A tyrosine on one of the target's helices offers a binder both an aromatic face and a hydroxyl group, amid hydrophobic side chains and loops rich in charged residues. The target is a response regulatory domain-containing protein, and the binder is a 70-residue minibinder. All structures and binding outcomes here are computed predictions, not measurements.

Target sequence: MKHILIVDDDILMGKSLRRLLEHEGYRVSTAASGSEALAVLHETAADLVITDIFMPGQDGIGAIMDICRDFPKMKIIAMSGGGRLKNIDYLELARNVGAHRTFQKPFTNKELLASIQELLR

Starting binder: SINLAISKEMLQELYDKLKREHPELDPDMGEEEQLAKVRKNAPSEFEAEEAMFMWRVMRRFKRTLEELDQ

That tyrosine is the target's Tyr90. The binder's third helix lies across it and target Phe54, Ile61 and Met65, while its first helix meets target Leu93 and Asn96. Each mutant is made from the best design so far, and its swaps carry forward only if the prediction improves.

The first mutant has alanine in place of Leu14, arginine in place of Glu47, isoleucine in place of Glu49 and tyrosine in place of Phe61. It is a far poorer predicted binder. Leu14 and Phe61 had shared target Leu93, and Glu47 had paired with target Arg84. The mutant cannot be placed reliably, so its contacts are unknown.

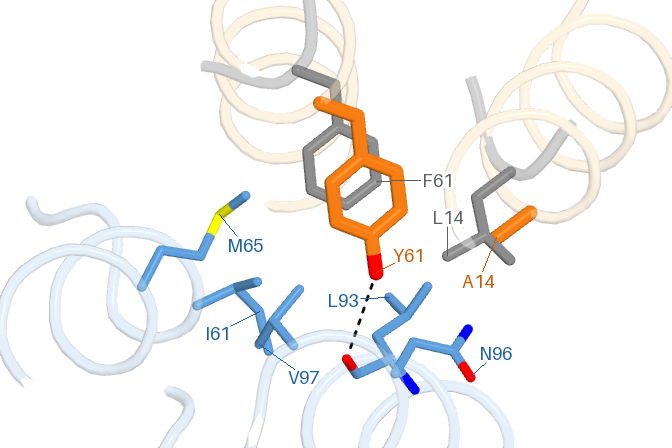
Tyrosine in place of Phe61 and alanine in place of Leu14 (old side chains gray, new orange), near target Ile61, Met65 and Leu93 (blue). Each close-up shows one of several predicted models, with close polar atoms joined by dashes; a bond that most other predictions lack is treated as absent in the text.

Phenylalanine in place of Glu50, on the third helix, gives a poorer predicted binder. The ring reaches target Tyr90 but cannot make glutamate's hydrogen bond to the backbone of target Arg84, which may outweigh the added packing.

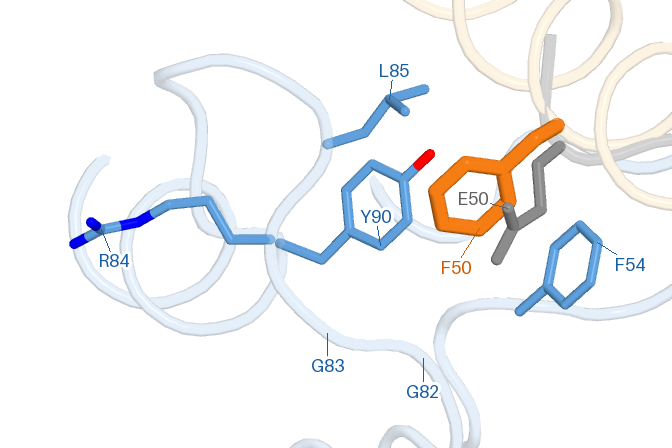
Phenylalanine in place of Glu50, with target Phe54, Arg84 and Tyr90.

Methionine in place of His22, in the loop after the first helix, makes a better predicted binder and is kept. It retains target Leu85 and adds Ile88, and a flexible, nonpolar chain plausibly suits this pair better than histidine. The binder's Lys17 and Glu21 also gain contacts with that target loop.

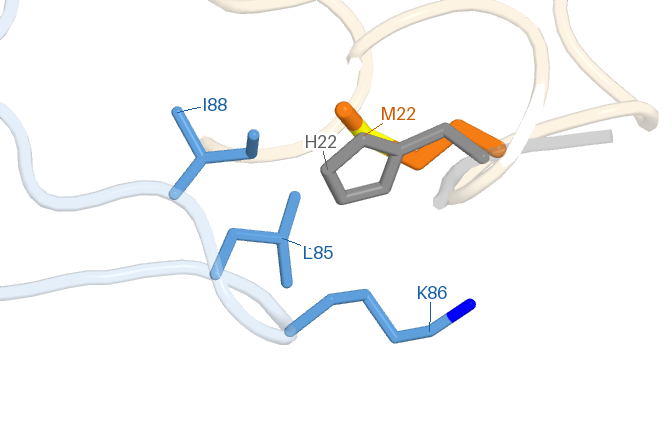
Methionine in place of His22, with target Leu85, Lys86 and Ile88.

With proline in place of Ile2 and isoleucine in place of Lys17, predicted binding is essentially unchanged, and neither is kept. Ile2 only grazed the target. Lys17's hydrogen bond to the backbone of target Asn87 disappears, suggesting that it is dispensable.

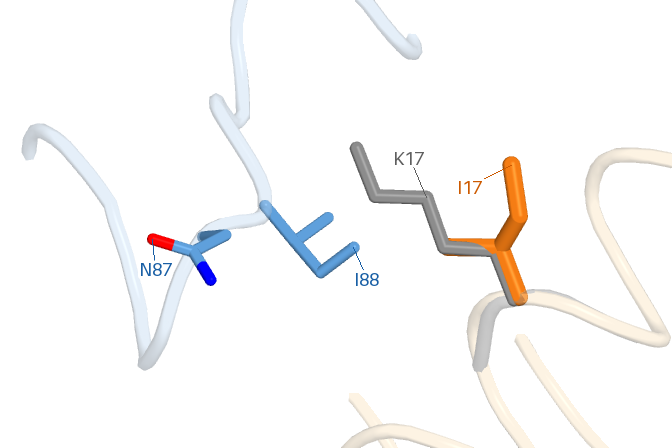
Isoleucine in place of Lys17, beside target Asn87 and Ile88.

Methionine in place of both Leu14 and Phe46, threonine in place of Phe53 and isoleucine in place of Arg56 yield a far poorer predicted binder. Position 53 loses target Ile61 and Tyr90, position 46 loses Phe54, and position 56 loses Gln58. Removing two aromatic rings probably thins the hydrophobic interface.

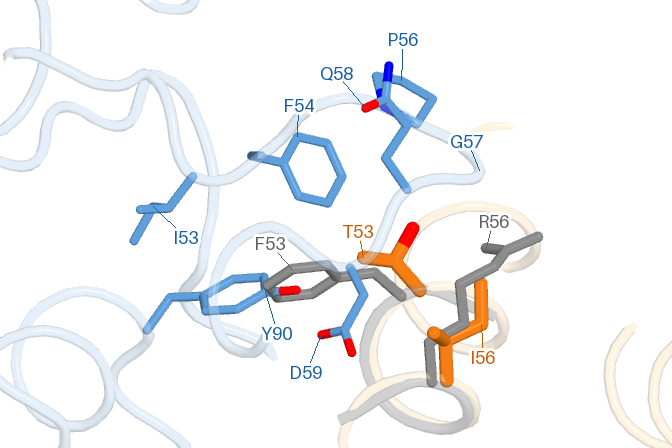
Threonine in place of Phe53 and isoleucine in place of Arg56, near target Phe54, Gln58 and Tyr90.

Next come valine in place of Ala5, leucine in place of Phe46, tryptophan in place of Val57 and glutamate in place of Thr64. The result is a far poorer predicted binder. Tryptophan reaches beyond target Ile61 to Phe54, Tyr90 and Leu93, and Glu64 pairs with target Arg69. However, the binder shifts and sheds other contacts, perhaps to accommodate the bulky ring.

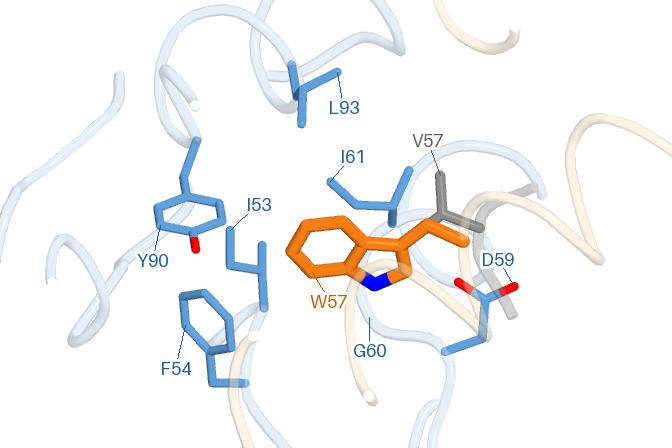
Tryptophan in place of Val57, among target Phe54, Ile61, Tyr90 and Leu93.

A mutant with aspartate in place of Glu49, glutamate in place of Met54, lysine in place of Arg56 and isoleucine in place of Arg60 is a far poorer predicted binder. Arg60's salt bridges to target Asp59 and Asp66 vanish, and position 54, now charged, loses target Ile88 and Leu93. Either could be costly.

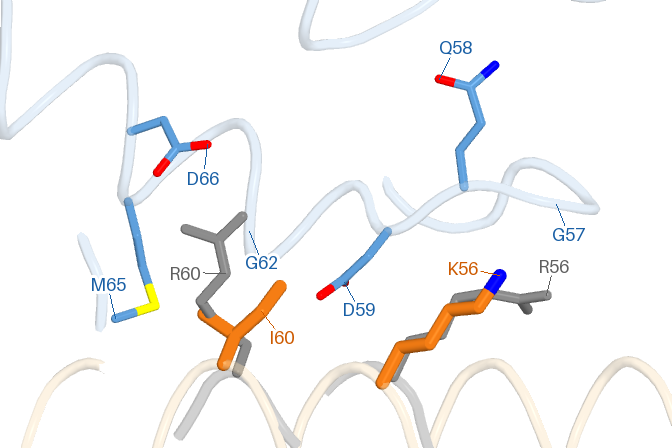
Isoleucine in place of Arg60 and lysine in place of Arg56, near target Asp59 and Asp66.

Tyrosine in place of Glu50 produces a far poorer predicted binder. Glutamate, by now resting on target Phe54 and hydrogen-bonded to Tyr90, gives way to a ring whose hydroxyl bonds to the target's Leu85 backbone. Aromatic bulk seems unwelcome here even with a polar tip.

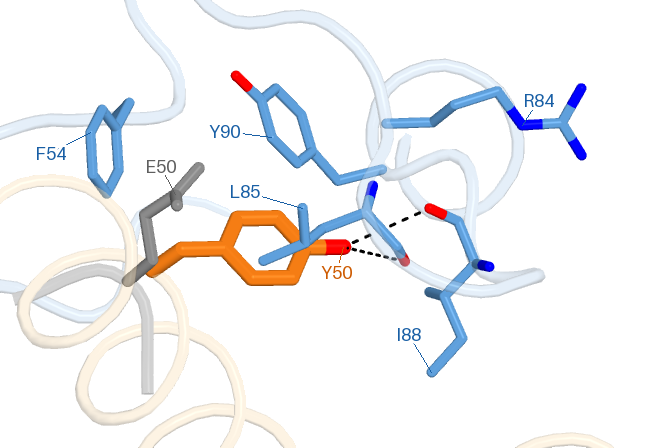
Tyrosine in place of Glu50, with target Phe54, Leu85 and Tyr90.

Combining tryptophan in place of Lys17, methionine in place of Glu50, threonine in place of Arg56 and phenylalanine in place of Thr64 gives a far poorer predicted binder. Positions 17 and 50 lose their hydrogen bonds to target Asn87 and Tyr90, and the short Thr56 scarcely reaches the target loop that arginine lay along.

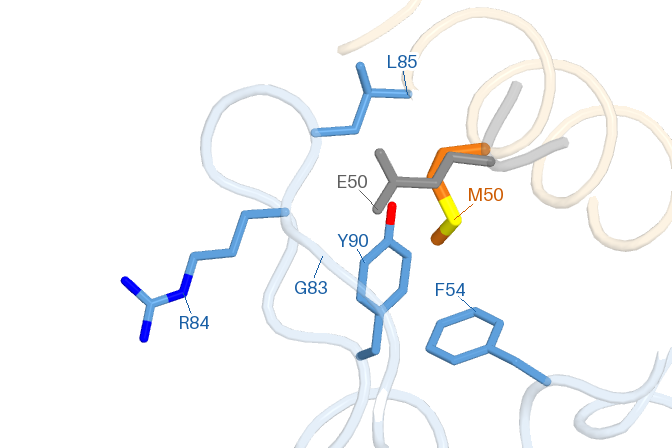
Methionine in place of Glu50, near target Phe54, Leu85 and Tyr90.

With serine in place of Glu21, arginine in place of Glu50, tyrosine in place of Phe53 and isoleucine in place of Phe61, the design is a far poorer predicted binder. Tyr53 adds hydrogen bonds to the target backbone, but those from both glutamates go, and binder position 61 leaves its hydrophobic patch.

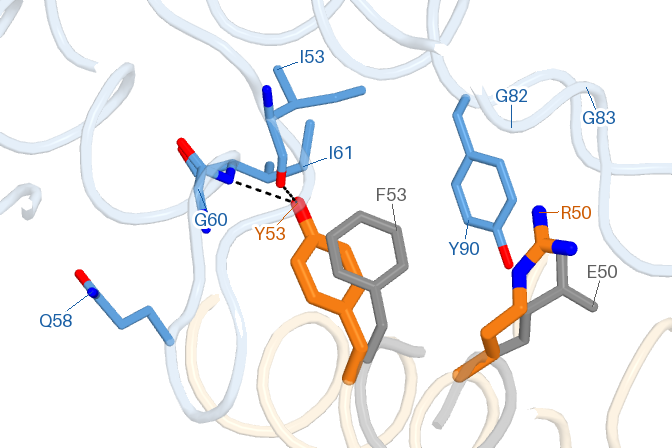
Tyrosine in place of Phe53 and arginine in place of Glu50, near target Ile53, Ile61 and Tyr90.

Leucine in place of both Ile2 and Lys17, lysine in place of Ala5 and isoleucine in place of Met54 make a better predicted binder, and all four carry forward. Where alanine hardly reached, Lys5 lies against target Cys68, Pro72 and Gly98 and hydrogen-bonds to the Pro72 backbone. Ile54 keeps target Ile88 and Tyr90 but gives up Leu85 and Leu93. Lysine's reach may help, though no swap is tested alone.

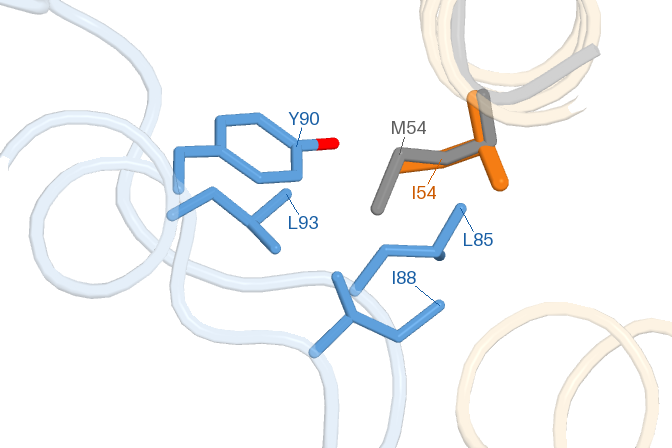
Isoleucine in place of Met54, with target Leu85, Ile88, Tyr90 and Leu93.

Phenylalanine in place of Leu4, histidine in place of Leu14, lysine in place of Glu24 and glutamine in place of Phe61 leave a far poorer predicted binder. No dependable placement emerges. Plausibly, polar groups at 14 and 61 suit the hydrophobic surface around target Leu93 badly, while Lys24 reverses a charge that paired with target Lys86.

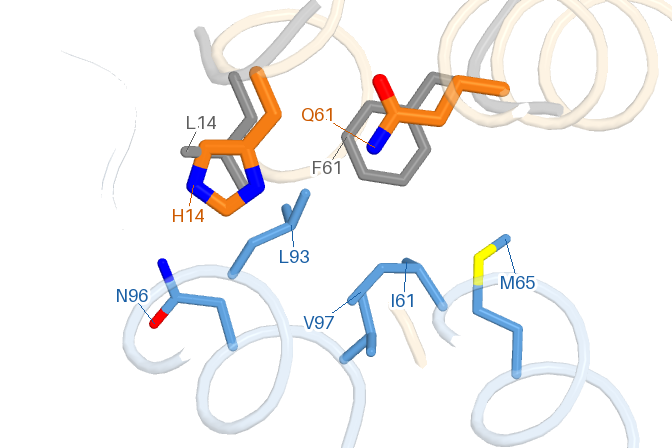
Histidine in place of Leu14 and glutamine in place of Phe61, near target Met65, Leu93 and Val97.

Alanine in place of Leu18 and arginine in place of Lys19, both on the first helix, give a better predicted binder and are retained. Their own contacts do not explain it: Ala18 mostly withdraws from target Ile88, and Arg19 has no lasting partner. Elsewhere, binder Lys5 gains target Val97, and binder Val57 gains target Leu93.

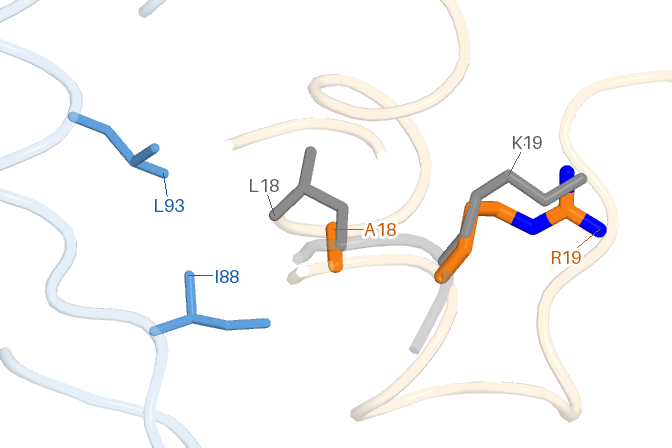
Alanine in place of Leu18 and arginine in place of Lys19, with target Ile88 and Leu93.

The next mutant carries leucine in place of Ser1, tyrosine in place of Phe53, methionine in place of Ile54 and glutamate in place of Arg56. It is a far poorer predicted binder. Met54 keeps the same partners, while Tyr53 trades packing against target Ile61 for backbone hydrogen bonds. Glu56 nearly leaves the target, possibly repelled by its Asp59.

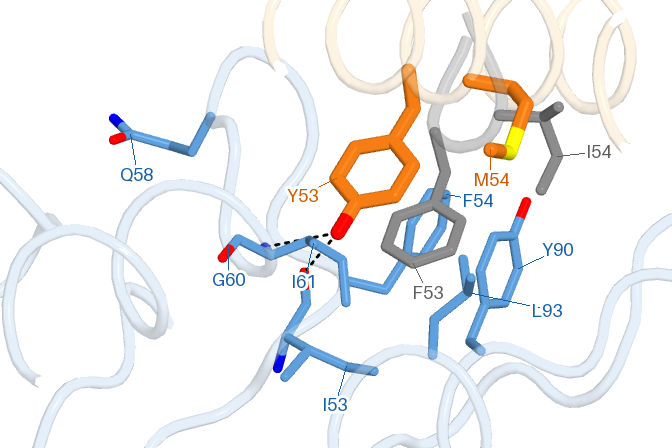
Tyrosine in place of Phe53 and methionine in place of Ile54, near target Ile53, Ile61 and Tyr90.

Proline in place of Lys5, valine in place of Ile6, glutamine in place of Glu50 and tyrosine in place of Thr64 add up to a poorer predicted binder. Gln50 still hydrogen-bonds to target Tyr90, and Tyr64 bonds to target Asp66 and Arg69. However, the binder's N-terminal loop loses its hydrogen bonds to the target backbone at Arg69 and Pro72.

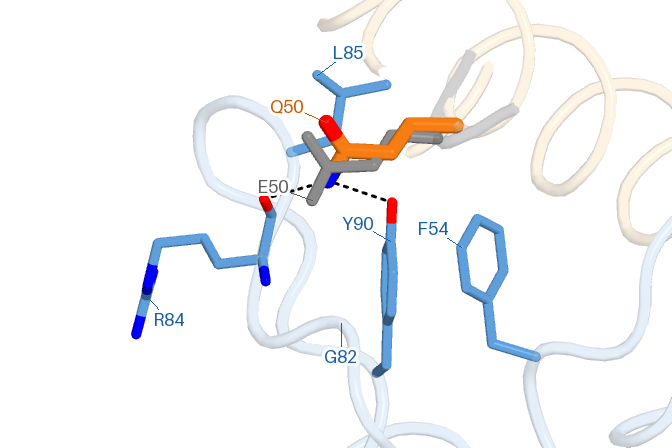
Glutamine in place of Glu50, with target Phe54, Arg84 and Tyr90.

Histidine in place of Asn3, proline in place of Lys5 and glutamine in place of both Leu14 and Glu50 make a poorer predicted binder. His3 takes over the bond to target Pro72, but Pro5 disengages and Gln14 loses target Asn96. Gln50 preserves glutamate's contacts, so any cost there may lie in the missing charge.

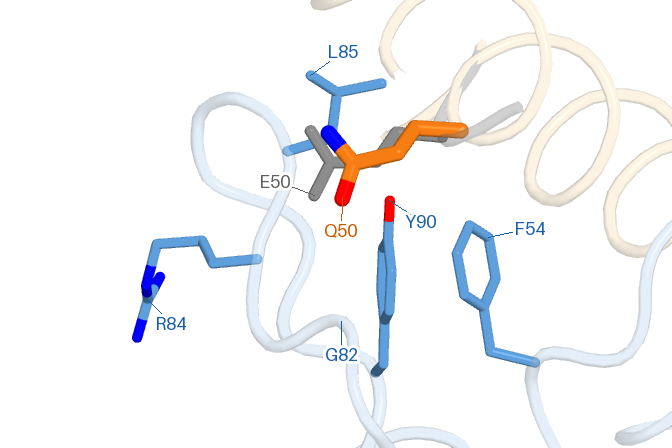
Glutamine in place of Glu50, beside target Phe54, Leu85 and Tyr90.

With phenylalanine in place of Leu17, aspartate in place of Glu21, serine in place of Glu50 and leucine in place of Phe53, the mutant is a far poorer predicted binder. Phe17 and Asp21 both engage target Asn87, but Ser50 loses target Phe54 and Tyr90, and Leu53 loses target Ile53 and Ile61. The smaller third-helix side chains probably leave gaps.

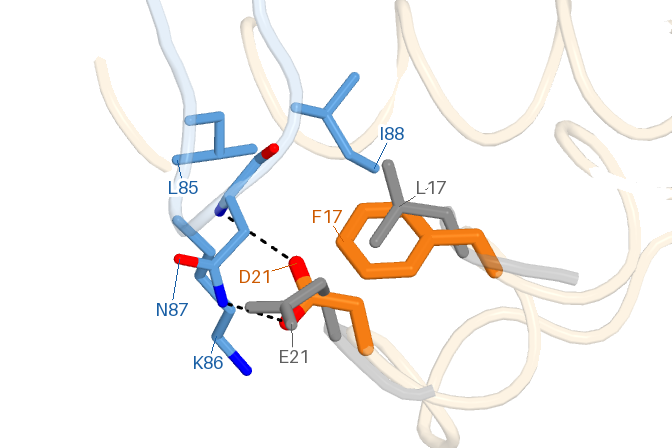
Aspartate in place of Glu21 and phenylalanine in place of Leu17, along target Lys86, Asn87 and Ile88.

Valine in place of Phe61 gives a far poorer predicted binder. The ring covered target Ile61, Met65 and Val97, whereas valine holds none of them. Hydrophobicity without reach appears insufficient here.

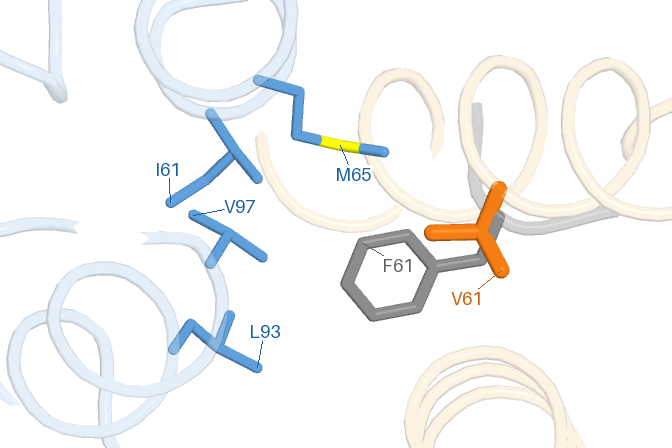
Valine in place of Phe61, facing target Ile61, Met65 and Val97.

The best design overall, a far better predicted binder than the start, carries Leu2, Lys5, Leu17, Ala18, Arg19, Met22 and Ile54.

Final sequence: SLNLKISKEMLQELYDLARREMPELDPDMGEEEQLAKVRKNAPSEFEAEEAMFIWRVMRRFKRTLEELDQ

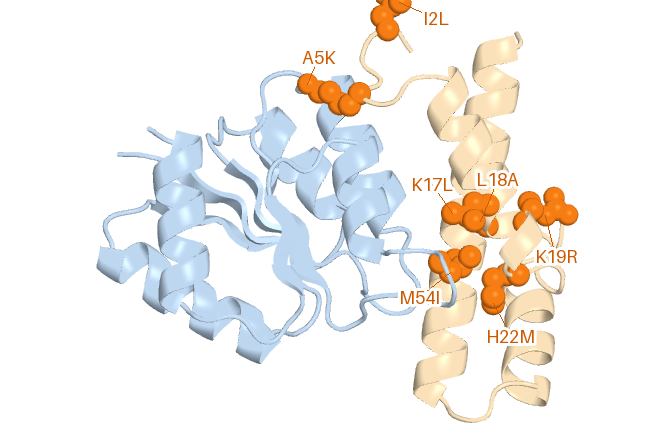
The final complex, with the target pale blue, the binder pale orange and the changed side chains as orange spheres.

The predictions favor a third helix with a closely fitted hydrophobic face: phenylalanine at 53 and 61, with aliphatic residues at 54 and 57, covering target Phe54, Ile61, Met65, Tyr90 and Val97. Leu14 extends that face to target Leu93. Around it, they favor Glu50 hydrogen-bonded to target Tyr90, and arginines at 56 and 60 by the acidic patch of target Asp59 and Asp66. At the edges, they favor methionine at 22 against the target's Leu85 loop and, less certainly, lysine at 5 reaching target Pro72.

Single swaps argue most directly against an aromatic ring at 50 or a short side chain at 61. Combined swaps suggest also avoiding polar residues at 14 and 61, smaller or hydroxyl-bearing ones at 53, great bulk at 57, and the loss of either arginine.